# Designing a nanobody against a Pseudomonas DUF7683 protein

The target is a DUF7683 domain-containing protein from Pseudomonas, and the sequence used may be just one domain of it.

Target sequence: MTVFRAGKAPLKFEIHGAPTNSDDAVFETKLPTLTTEMLMPIMDWQSEADAVHSYLLTQEQASAIERLTAIPLPKDLELYISCHC

The binding site spans strands carrying the target's His16, Glu78 and Tyr80, an acidic loop from Pro19 to Ala25, and a second loop region around His53 to Leu56. The binder is a nanobody, and both chains are numbered sequentially, without an antibody numbering scheme.

Starting design: QVQLQESGGGLVQPGGSLRLSCTASESLPPGYVMGWYRQISGKERELVARINGGGTPIDYSDSVKGRFTITRDNTKNTVYLQMNSLKRGDTAVYYCNALQLIRFKKDRIWGQGTQVTVSS

The two are predicted to dock like this:
Amino acid sequence: MTVFRAGKAPLKFEIHGAPTNSDDAVFETKLPTLTTEMLMPIMDWQSEADAVHSYLLTQEQASAIERLTAIPLPKDLELYISCHC
Amino acid sequence: QVQLQESGGGLVQPGGSLRLSCTASESLPPGYVMGWYRQISGKERELVARINGGGTPIDYSDSVKGRFTITRDNTKNTVYLQMNSLKRGDTAVYYCNALQLIRFKKDRIWGQGTQVTVSS
């Protein structure tokens, strides 16, 4: 089935991880099953416009994303979620 | 280019209080994490507290939990650090920081620092 939403494509999300003492990310994963709607309550975003920025995840947020996606996330890195628009 | 300006440092007796302010020269995107770091003389810079763009604190170092409170007023582009029950070990230069990860690299903005001295 081909359903096209006029006006915009869904945002795609990814996570990068960097050590606390390094500016370079050493971990990346894409999260193709996550939607803006699923992330809104986890990130406490006020509107869809908030989804276009990069955010440092709390441990609770990272755990919620692991549960939703079944993709394991490293515990020893600072994890940032962002979209690919 | 966004600049961060700290204020509120000074000399205070043990047990006293100070409130640090950090004002950004313009509004930062909500993805920027704002925070306070400190450098005690002879030591590496260490995290004190961080707050997200929505005004929810992210973390505090164990040494300041229960004594320091980070808050944010986005209408003033300002982050605050309320420091209560100050101890001599809190003597340091306190730096404001704004951080975002853009693609594969952290983007950091630092203030110039403000001295806090706890001494009788």

All structures and binding effects here are inferred by computation, not observed. Each variant is made from the best design so far, called the working design, and compared with it.

## 1. Positions 101, 106 and 108

This CDR3 variant has tyrosine in place of Leu101, arginine in place of Lys106 and asparagine in place of Arg108. On the target, Leu101 packs against His16 and Tyr80, Lys106 holds the acidic loop's backbone and pairs with Glu78, and Arg108 pairs with Asp23.

The predicted verdict is inconsequential, so the working design stays. Tyr101 loses the target's His16 and Asn108 only grazes Asp23, but Arg106 keeps the backbone bonds and the salt bridge. That preserved anchor may explain the tolerance.

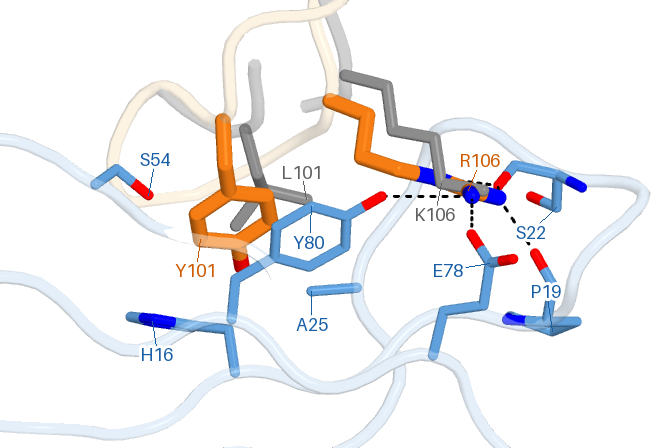
Arginine at 106 and tyrosine at 101 near the target's His16, Glu78 and Tyr80, with old side chains gray, new ones orange and target residues blue. Here and below, any dashes link polar atoms that lie close in one sampled model; a bond that most other predictions lack is treated as absent in the text.

## 2. Position 101

Phenylalanine goes in place of Leu101, which lies against the target's His16 and Tyr80 and makes a backbone hydrogen bond to its Ser54.

Following this mutation, the binder is expected to bind about as tightly as before, and it is not kept. The ring covers the same two residues without the Ser54 bond, so either hydrophobic side chain seems adequate.

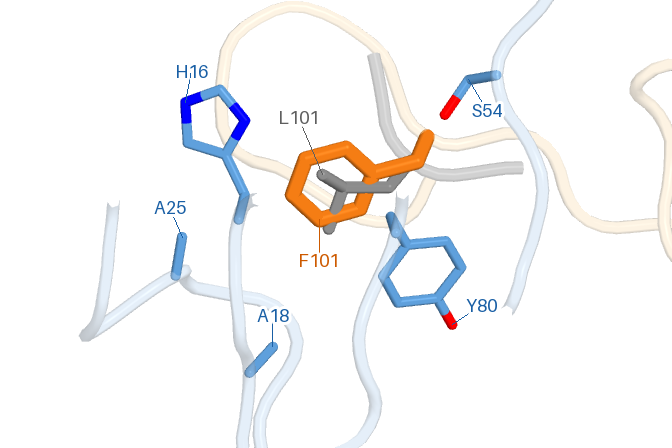
Phenylalanine at 101 with the target's His16, Ser54 and Tyr80.

## 3. Positions 54 and 101

Arginine in place of Gly54 accompanies phenylalanine in place of Leu101. Gly54, in CDR2, has no steady contact, while Leu101 sits on the target's His16 and Tyr80.

Swap in both and the binder ends up far stronger in prediction, becoming the working design. Arg54 forms a salt bridge with the target's Asp44 and a hydrogen bond to its backbone. Phe101 adds the target's Ala25 and retains the Ser54 bond. Since phenylalanine alone was neutral, the new charge pair probably drives the gain, though the two may cooperate.

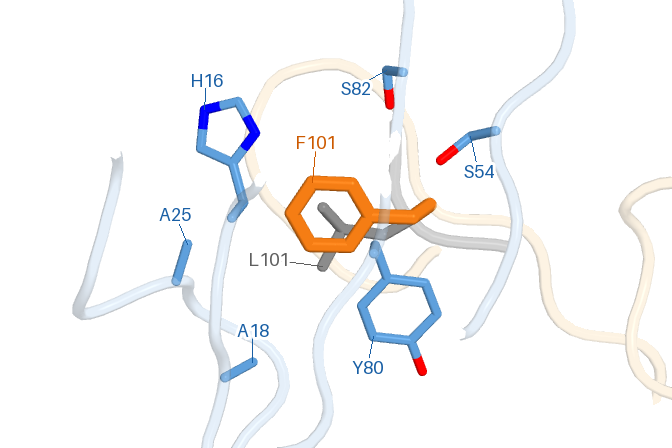
Phenylalanine at 101 among the target's His16, Ala25, Ser54 and Tyr80.

## 4. Positions 30, 31 and 50

This variant has alanine in place of Pro30, lysine in place of Gly31 and lysine in place of Arg50. In CDR1, Pro30 rests on the target's His53 and Tyr55, and Gly31 brushes its Ser54 and Tyr55. Arg50, in CDR2, pairs with the target's Glu78.

Next to the working design, the variant is predicted to bind far worse and is dropped. No reliable pose emerges. Losing proline and glycine may reshape CDR1, or lysine may pair less well than arginine; the effects cannot be separated.

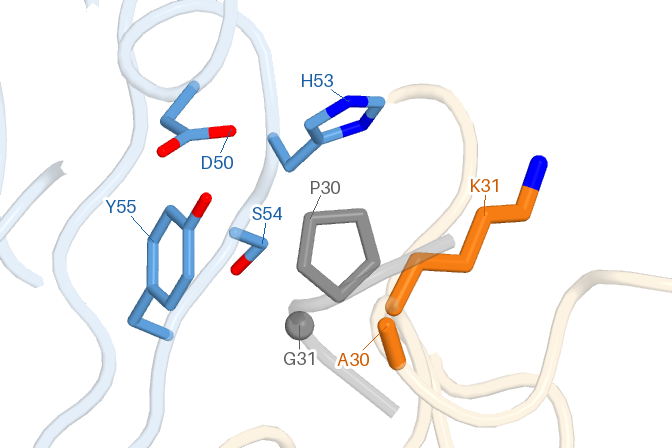
Alanine at 30 and lysine at 31, laid onto the earlier pose beside the target's His53, Ser54 and Tyr55.

## 5. Positions 30, 104 and 106

Here leucine is in place of Pro30, glutamine in place of Phe104 and asparagine in place of Lys106. On the target, Pro30 touches His53 and Tyr55, Phe104 touches His16, and Lys106 links the acidic loop to Glu78 and Tyr80.

Relative to the working design, the set is predicted to strongly disfavor complex formation and is discarded. The binder cannot be placed with confidence. Short, neutral asparagine is a plausible culprit, since it cannot form lysine's salt bridge, but the other mutations may contribute.

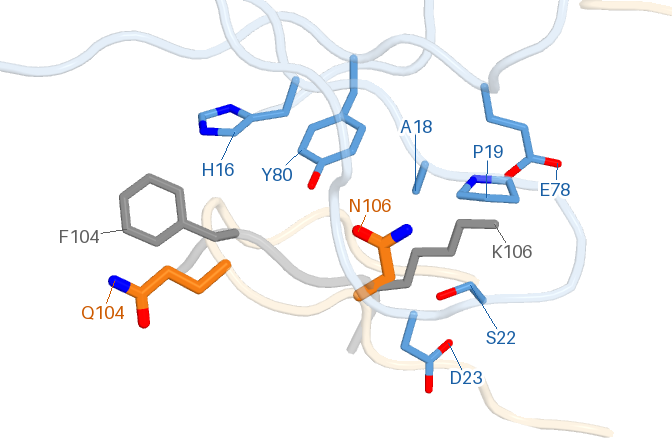
Asparagine at 106 and glutamine at 104 near the target's His16, Asp23, Glu78 and Tyr80.

## 6. Position 50

Phenylalanine goes in place of Arg50, a salt-bridge partner of the target's Glu78.

Swapped into the working design, it severely impairs predicted binding and is not kept. The model finds no trustworthy pose. This lone mutation shows that position 50 matters, probably because a nonpolar ring offers the carboxylate neither charge nor hydrogen bonds.

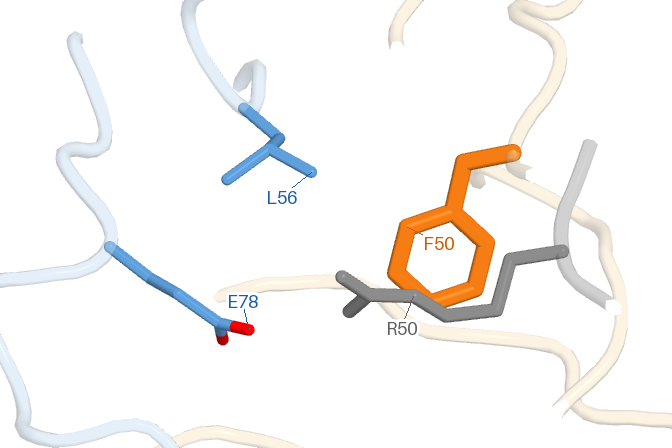
Phenylalanine at 50 with the target's Leu56 and Glu78.

## 7. Position 105

Arginine goes in place of Lys105, a CDR3 residue that only skims the target's Asp23 and Asp24.

The computed verdict is beneficial, and this becomes the working design. Arg105 packs against both aspartates. With the charge unchanged, the gain likely comes from arginine's longer reach and broad, flat tip.

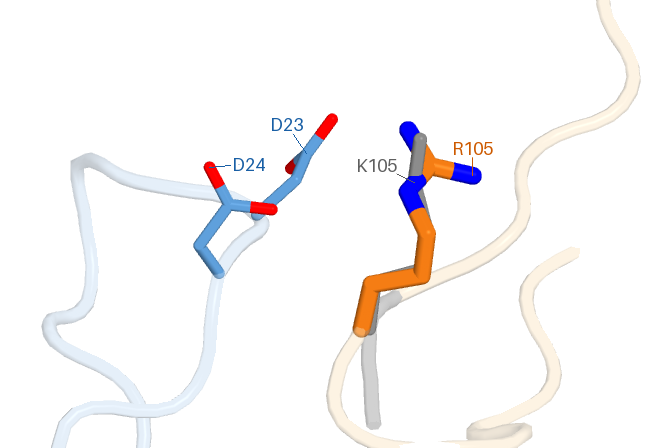
Arginine at 105 beside the target's Asp23 and Asp24.

## 8. Positions 58, 104 and 108

This variant has leucine in place of Ile58, glycine in place of Phe104 and histidine in place of Arg108. Ile58, in CDR2, lies on the target's Leu56. Phe104 touches the target's His16 and bonds backbone to backbone with its Ala25, and Arg108 pairs with its Asp23.

Following these mutations, the binder is expected to bind more tightly, and all three are carried forward. Leu58 makes only light contact, Gly104 keeps the backbone bond, and His108 hydrogen-bonds to the target's Asp23. The mostly reduced contacts do not explain the gain, although glycine may let CDR3 settle more comfortably.

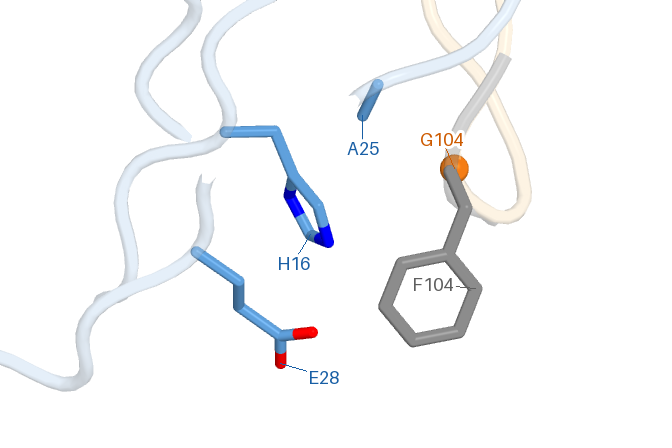
Glycine at 104 near the target's His16, Ala25 and Glu28.

## 9. Positions 29, 54 and 106

Isoleucine goes in place of Pro29, glycine in place of Arg54 and threonine in place of Lys106. On the target, Pro29 grazes His53, Arg54 engages Asp44 and Gln46, and Lys106 holds the acidic loop and Glu78.

Swap these in and the binder ends up far weaker in prediction, so the working design stands. The pose shifts, with CDR1 making new backbone bonds to the target's His53 and Ser54. Gly54 loses the target's Asp44, and Thr106 keeps only a backbone bond to its Asp23. Removing two charged anchors together is the likely cause.

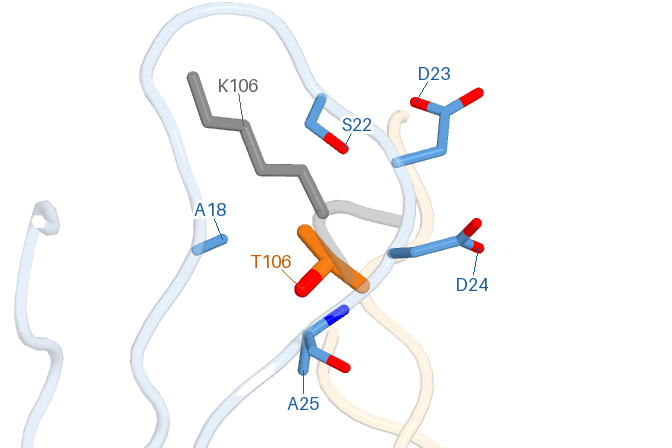
Threonine at 106 near the target's Ser22, Asp23 and Asp24, with the earlier binder laid onto the variant's pose.

## 10. Positions 99 and 100

This CDR3 variant has glutamine in place of Leu99 and glutamate in place of Gln100. Leu99 lightly touches the target's Tyr80, and Gln100 has no steady partner.

Next to the working design, it is predicted to bind about equally well and is not adopted. Gln99 hydrogen-bonds to the target's Tyr80, while Glu100 stays unengaged. A bond at this edge may merely replace one to water.

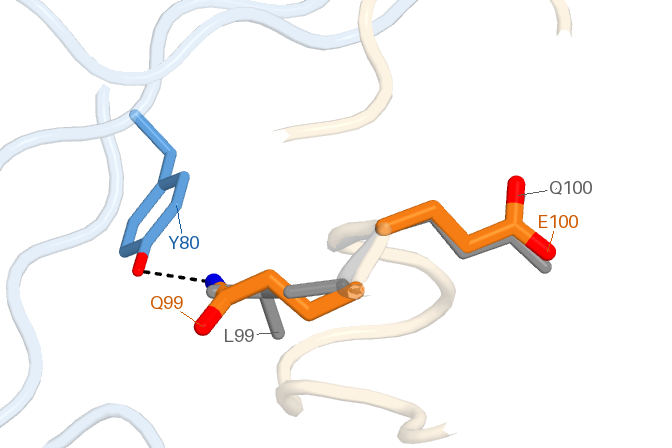
Glutamine at 99 and glutamate at 100 with the target's Tyr80.

## 11. Positions 50 and 58

Glutamate goes in place of Arg50 and valine in place of Leu58. Arg50 pairs with the target's Glu78, and Leu58 brushes its Leu56 and Thr58.

Relative to the working design, the pair is predicted to disfavor complex formation and is dropped. Val58 packs on the target's Leu56, but the binder's Glu50 and Asp59 now both lie close to the target's Glu78. Repulsion replacing a salt bridge probably explains the loss.

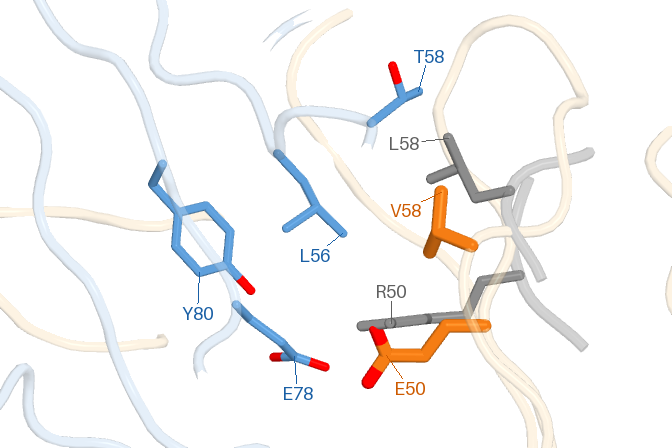
Glutamate at 50 and valine at 58 near the target's Leu56, Thr58 and Glu78.

## 12. Positions 54 and 58

Here lysine is in place of Arg54 and histidine in place of Leu58. On the target, Arg54 pairs with Asp44 and leans on Gln46, while Leu58 skims Leu56 and Thr58.

Swapped into the working design, these mutations barely alter predicted binding and are not kept. Lys54 lacks the salt bridge but packs on the target's Asp44 and bonds to its backbone. His58 packs on the target's Leu56 and Thr58 and bonds to its Leu57 backbone. Lysine may suffice, or histidine may offset a loss.

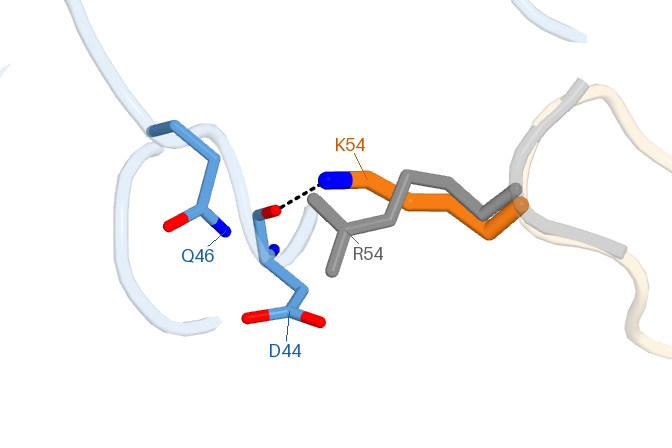
Lysine at 54 with the target's Asp44 and Gln46.

## 13. Position 100

Glutamate alone goes in place of Gln100, which has no steady contact with the target.

The predicted verdict is inconsequential, and the working design is unchanged. Glu100 also finds no partner, so its charge is probably too far from the target's acidic groups to matter.

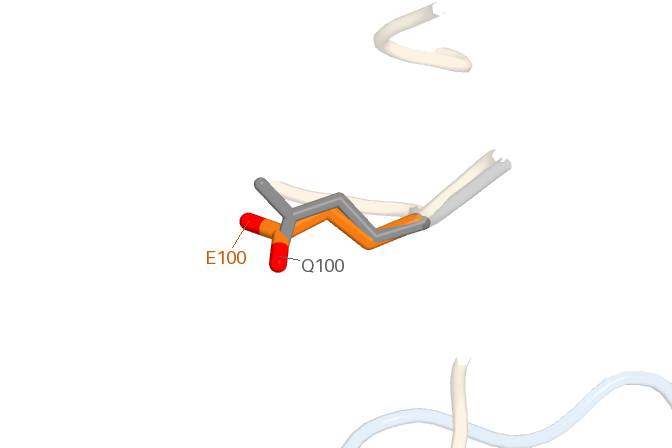
Glutamate at 100, with no target residue near enough to be drawn.

## 14. Positions 30, 31 and 105

This variant has glutamine in place of Pro30, threonine in place of Gly31 and asparagine in place of Arg105. Pro30 rests on the target's His53, with Gly31 lightly touching the same loop. Arg105 by now forms salt bridges with the target's Asp23 and Asp24.

Following these mutations, the binder is expected to bind far less tightly, and they are discarded. No dependable pose is found. Lost charge pairing, a reshaped CDR1 or both could be responsible.

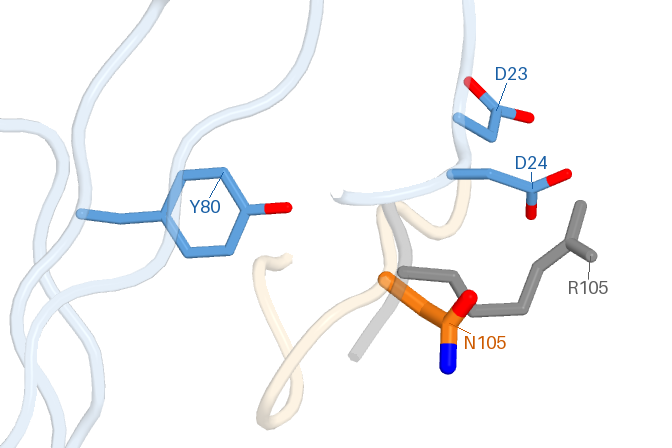
Asparagine at 105 near the target's Asp23, Asp24 and Tyr80.

## 15. Positions 54, 106 and 108

Asparagine goes in place of Arg54, tyrosine in place of Lys106 and asparagine in place of His108. On the target, Arg54 pairs with Asp44, Lys106 grips the acidic loop and Glu78, and His108 bonds to Asp23.

Swap in all three and the binder ends up far weaker in prediction, so none is kept. Its placement becomes uncertain. As in variant 9, losing the positive charges at both 54 and 106 is the likely reason.

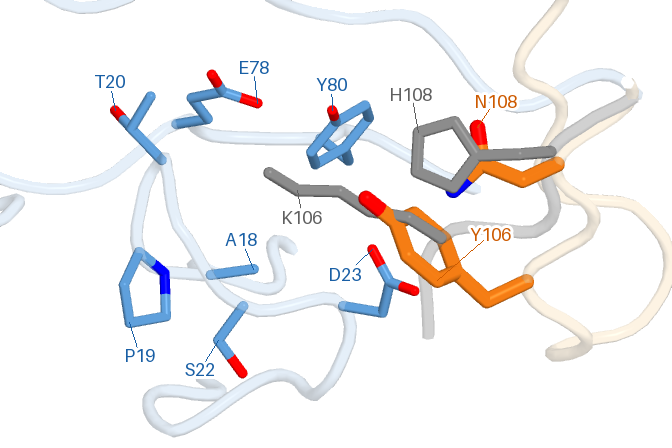
Tyrosine at 106 and asparagine at 108, laid onto the earlier pose near the target's Ser22, Asp23, Glu78 and Tyr80.

## 16. Positions 99 and 101

Here serine is in place of Leu99 and tryptophan in place of Phe101. Leu99 grazes the target's Tyr80, and Phe101 packs on its His16, Ala25 and Tyr80.

Next to the working design, the variant is predicted to bind worse and is dropped. Ser99 has no steady contact, while Trp101 extends its packing to the target's Ala18 and Ser54. The larger ring may crowd the site, but serine could also be responsible.

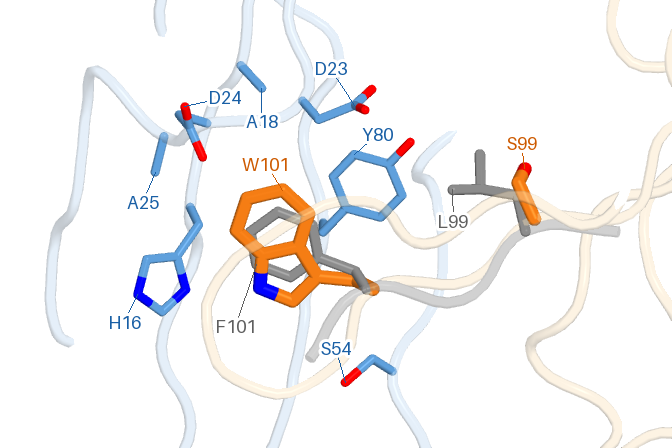
Tryptophan at 101 and serine at 99 near the target's His16, Ala18, Ala25 and Tyr80.

## 17. Position 101

Aspartate goes in place of Phe101, whose ring sits among the target's His16, Ala25 and Tyr80.

Relative to the working design, this mutation is predicted to strongly disfavor complex formation and is not kept. Asp101 hydrogen-bonds to the target's Ser54 and still touches Tyr80, but loses His16 and Ala25. Burying a carboxylate where hydrophobic packing was is probably costly.

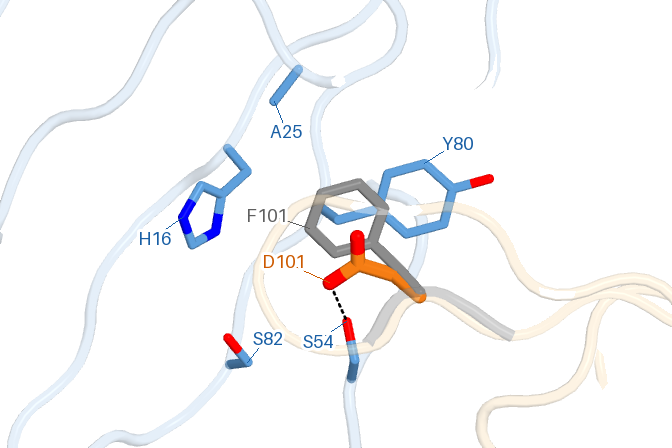
Aspartate at 101 among the target's His16, Ala25, Ser54 and Tyr80.

## The final design

The best design overall is variant 8, which carries Arg54, Leu58, Phe101, Gly104, Arg105 and His108 as its mutations. It is predicted to bind far better than the starting design, with a confidently modelled interface.

Final sequence: QVQLQESGGGLVQPGGSLRLSCTASESLPPGYVMGWYRQISGKERELVARINGRGTPLDYSDSVKGRFTITRDNTKNTVYLQMNSLKRGDTAVYYCNALQFIRGRKDHIWGQGTQVTVSS

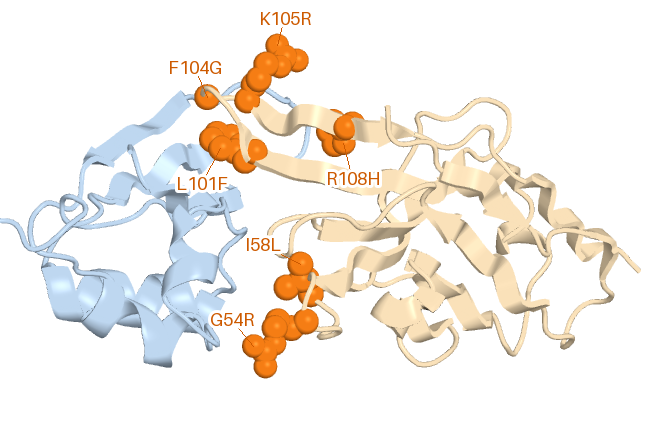
The whole final complex, with the target pale blue, the binder pale orange and side chains that differ from the start as orange spheres.

## What this target wants

The predictions favor long, positively charged side chains facing the target's acidic residues: the binder's Arg50 at Glu78, Arg54 at Asp44, Arg105 at Asp23 and Asp24, and Lys106 between Glu78 and the acidic loop's backbone. Lysine at 54 and arginine at 106 appear tolerable, though each was tried only alongside other mutations.

Binder position 101 suits a medium-sized hydrophobic side chain, such as phenylalanine or leucine, against the target's His16 and Tyr80. Position 104 can bond to the target's Ala25 with no side chain at all, and positions 58, 100 and 108 seem permissive.

The predictions argue against phenylalanine or an acid at 50, aspartate at 101, neutral residues at 106 and possibly tryptophan at 101. The binder's Pro30 and Gly31 are safest left alone, since every variant altering them loses a reliable pose, although neither was mutated by itself.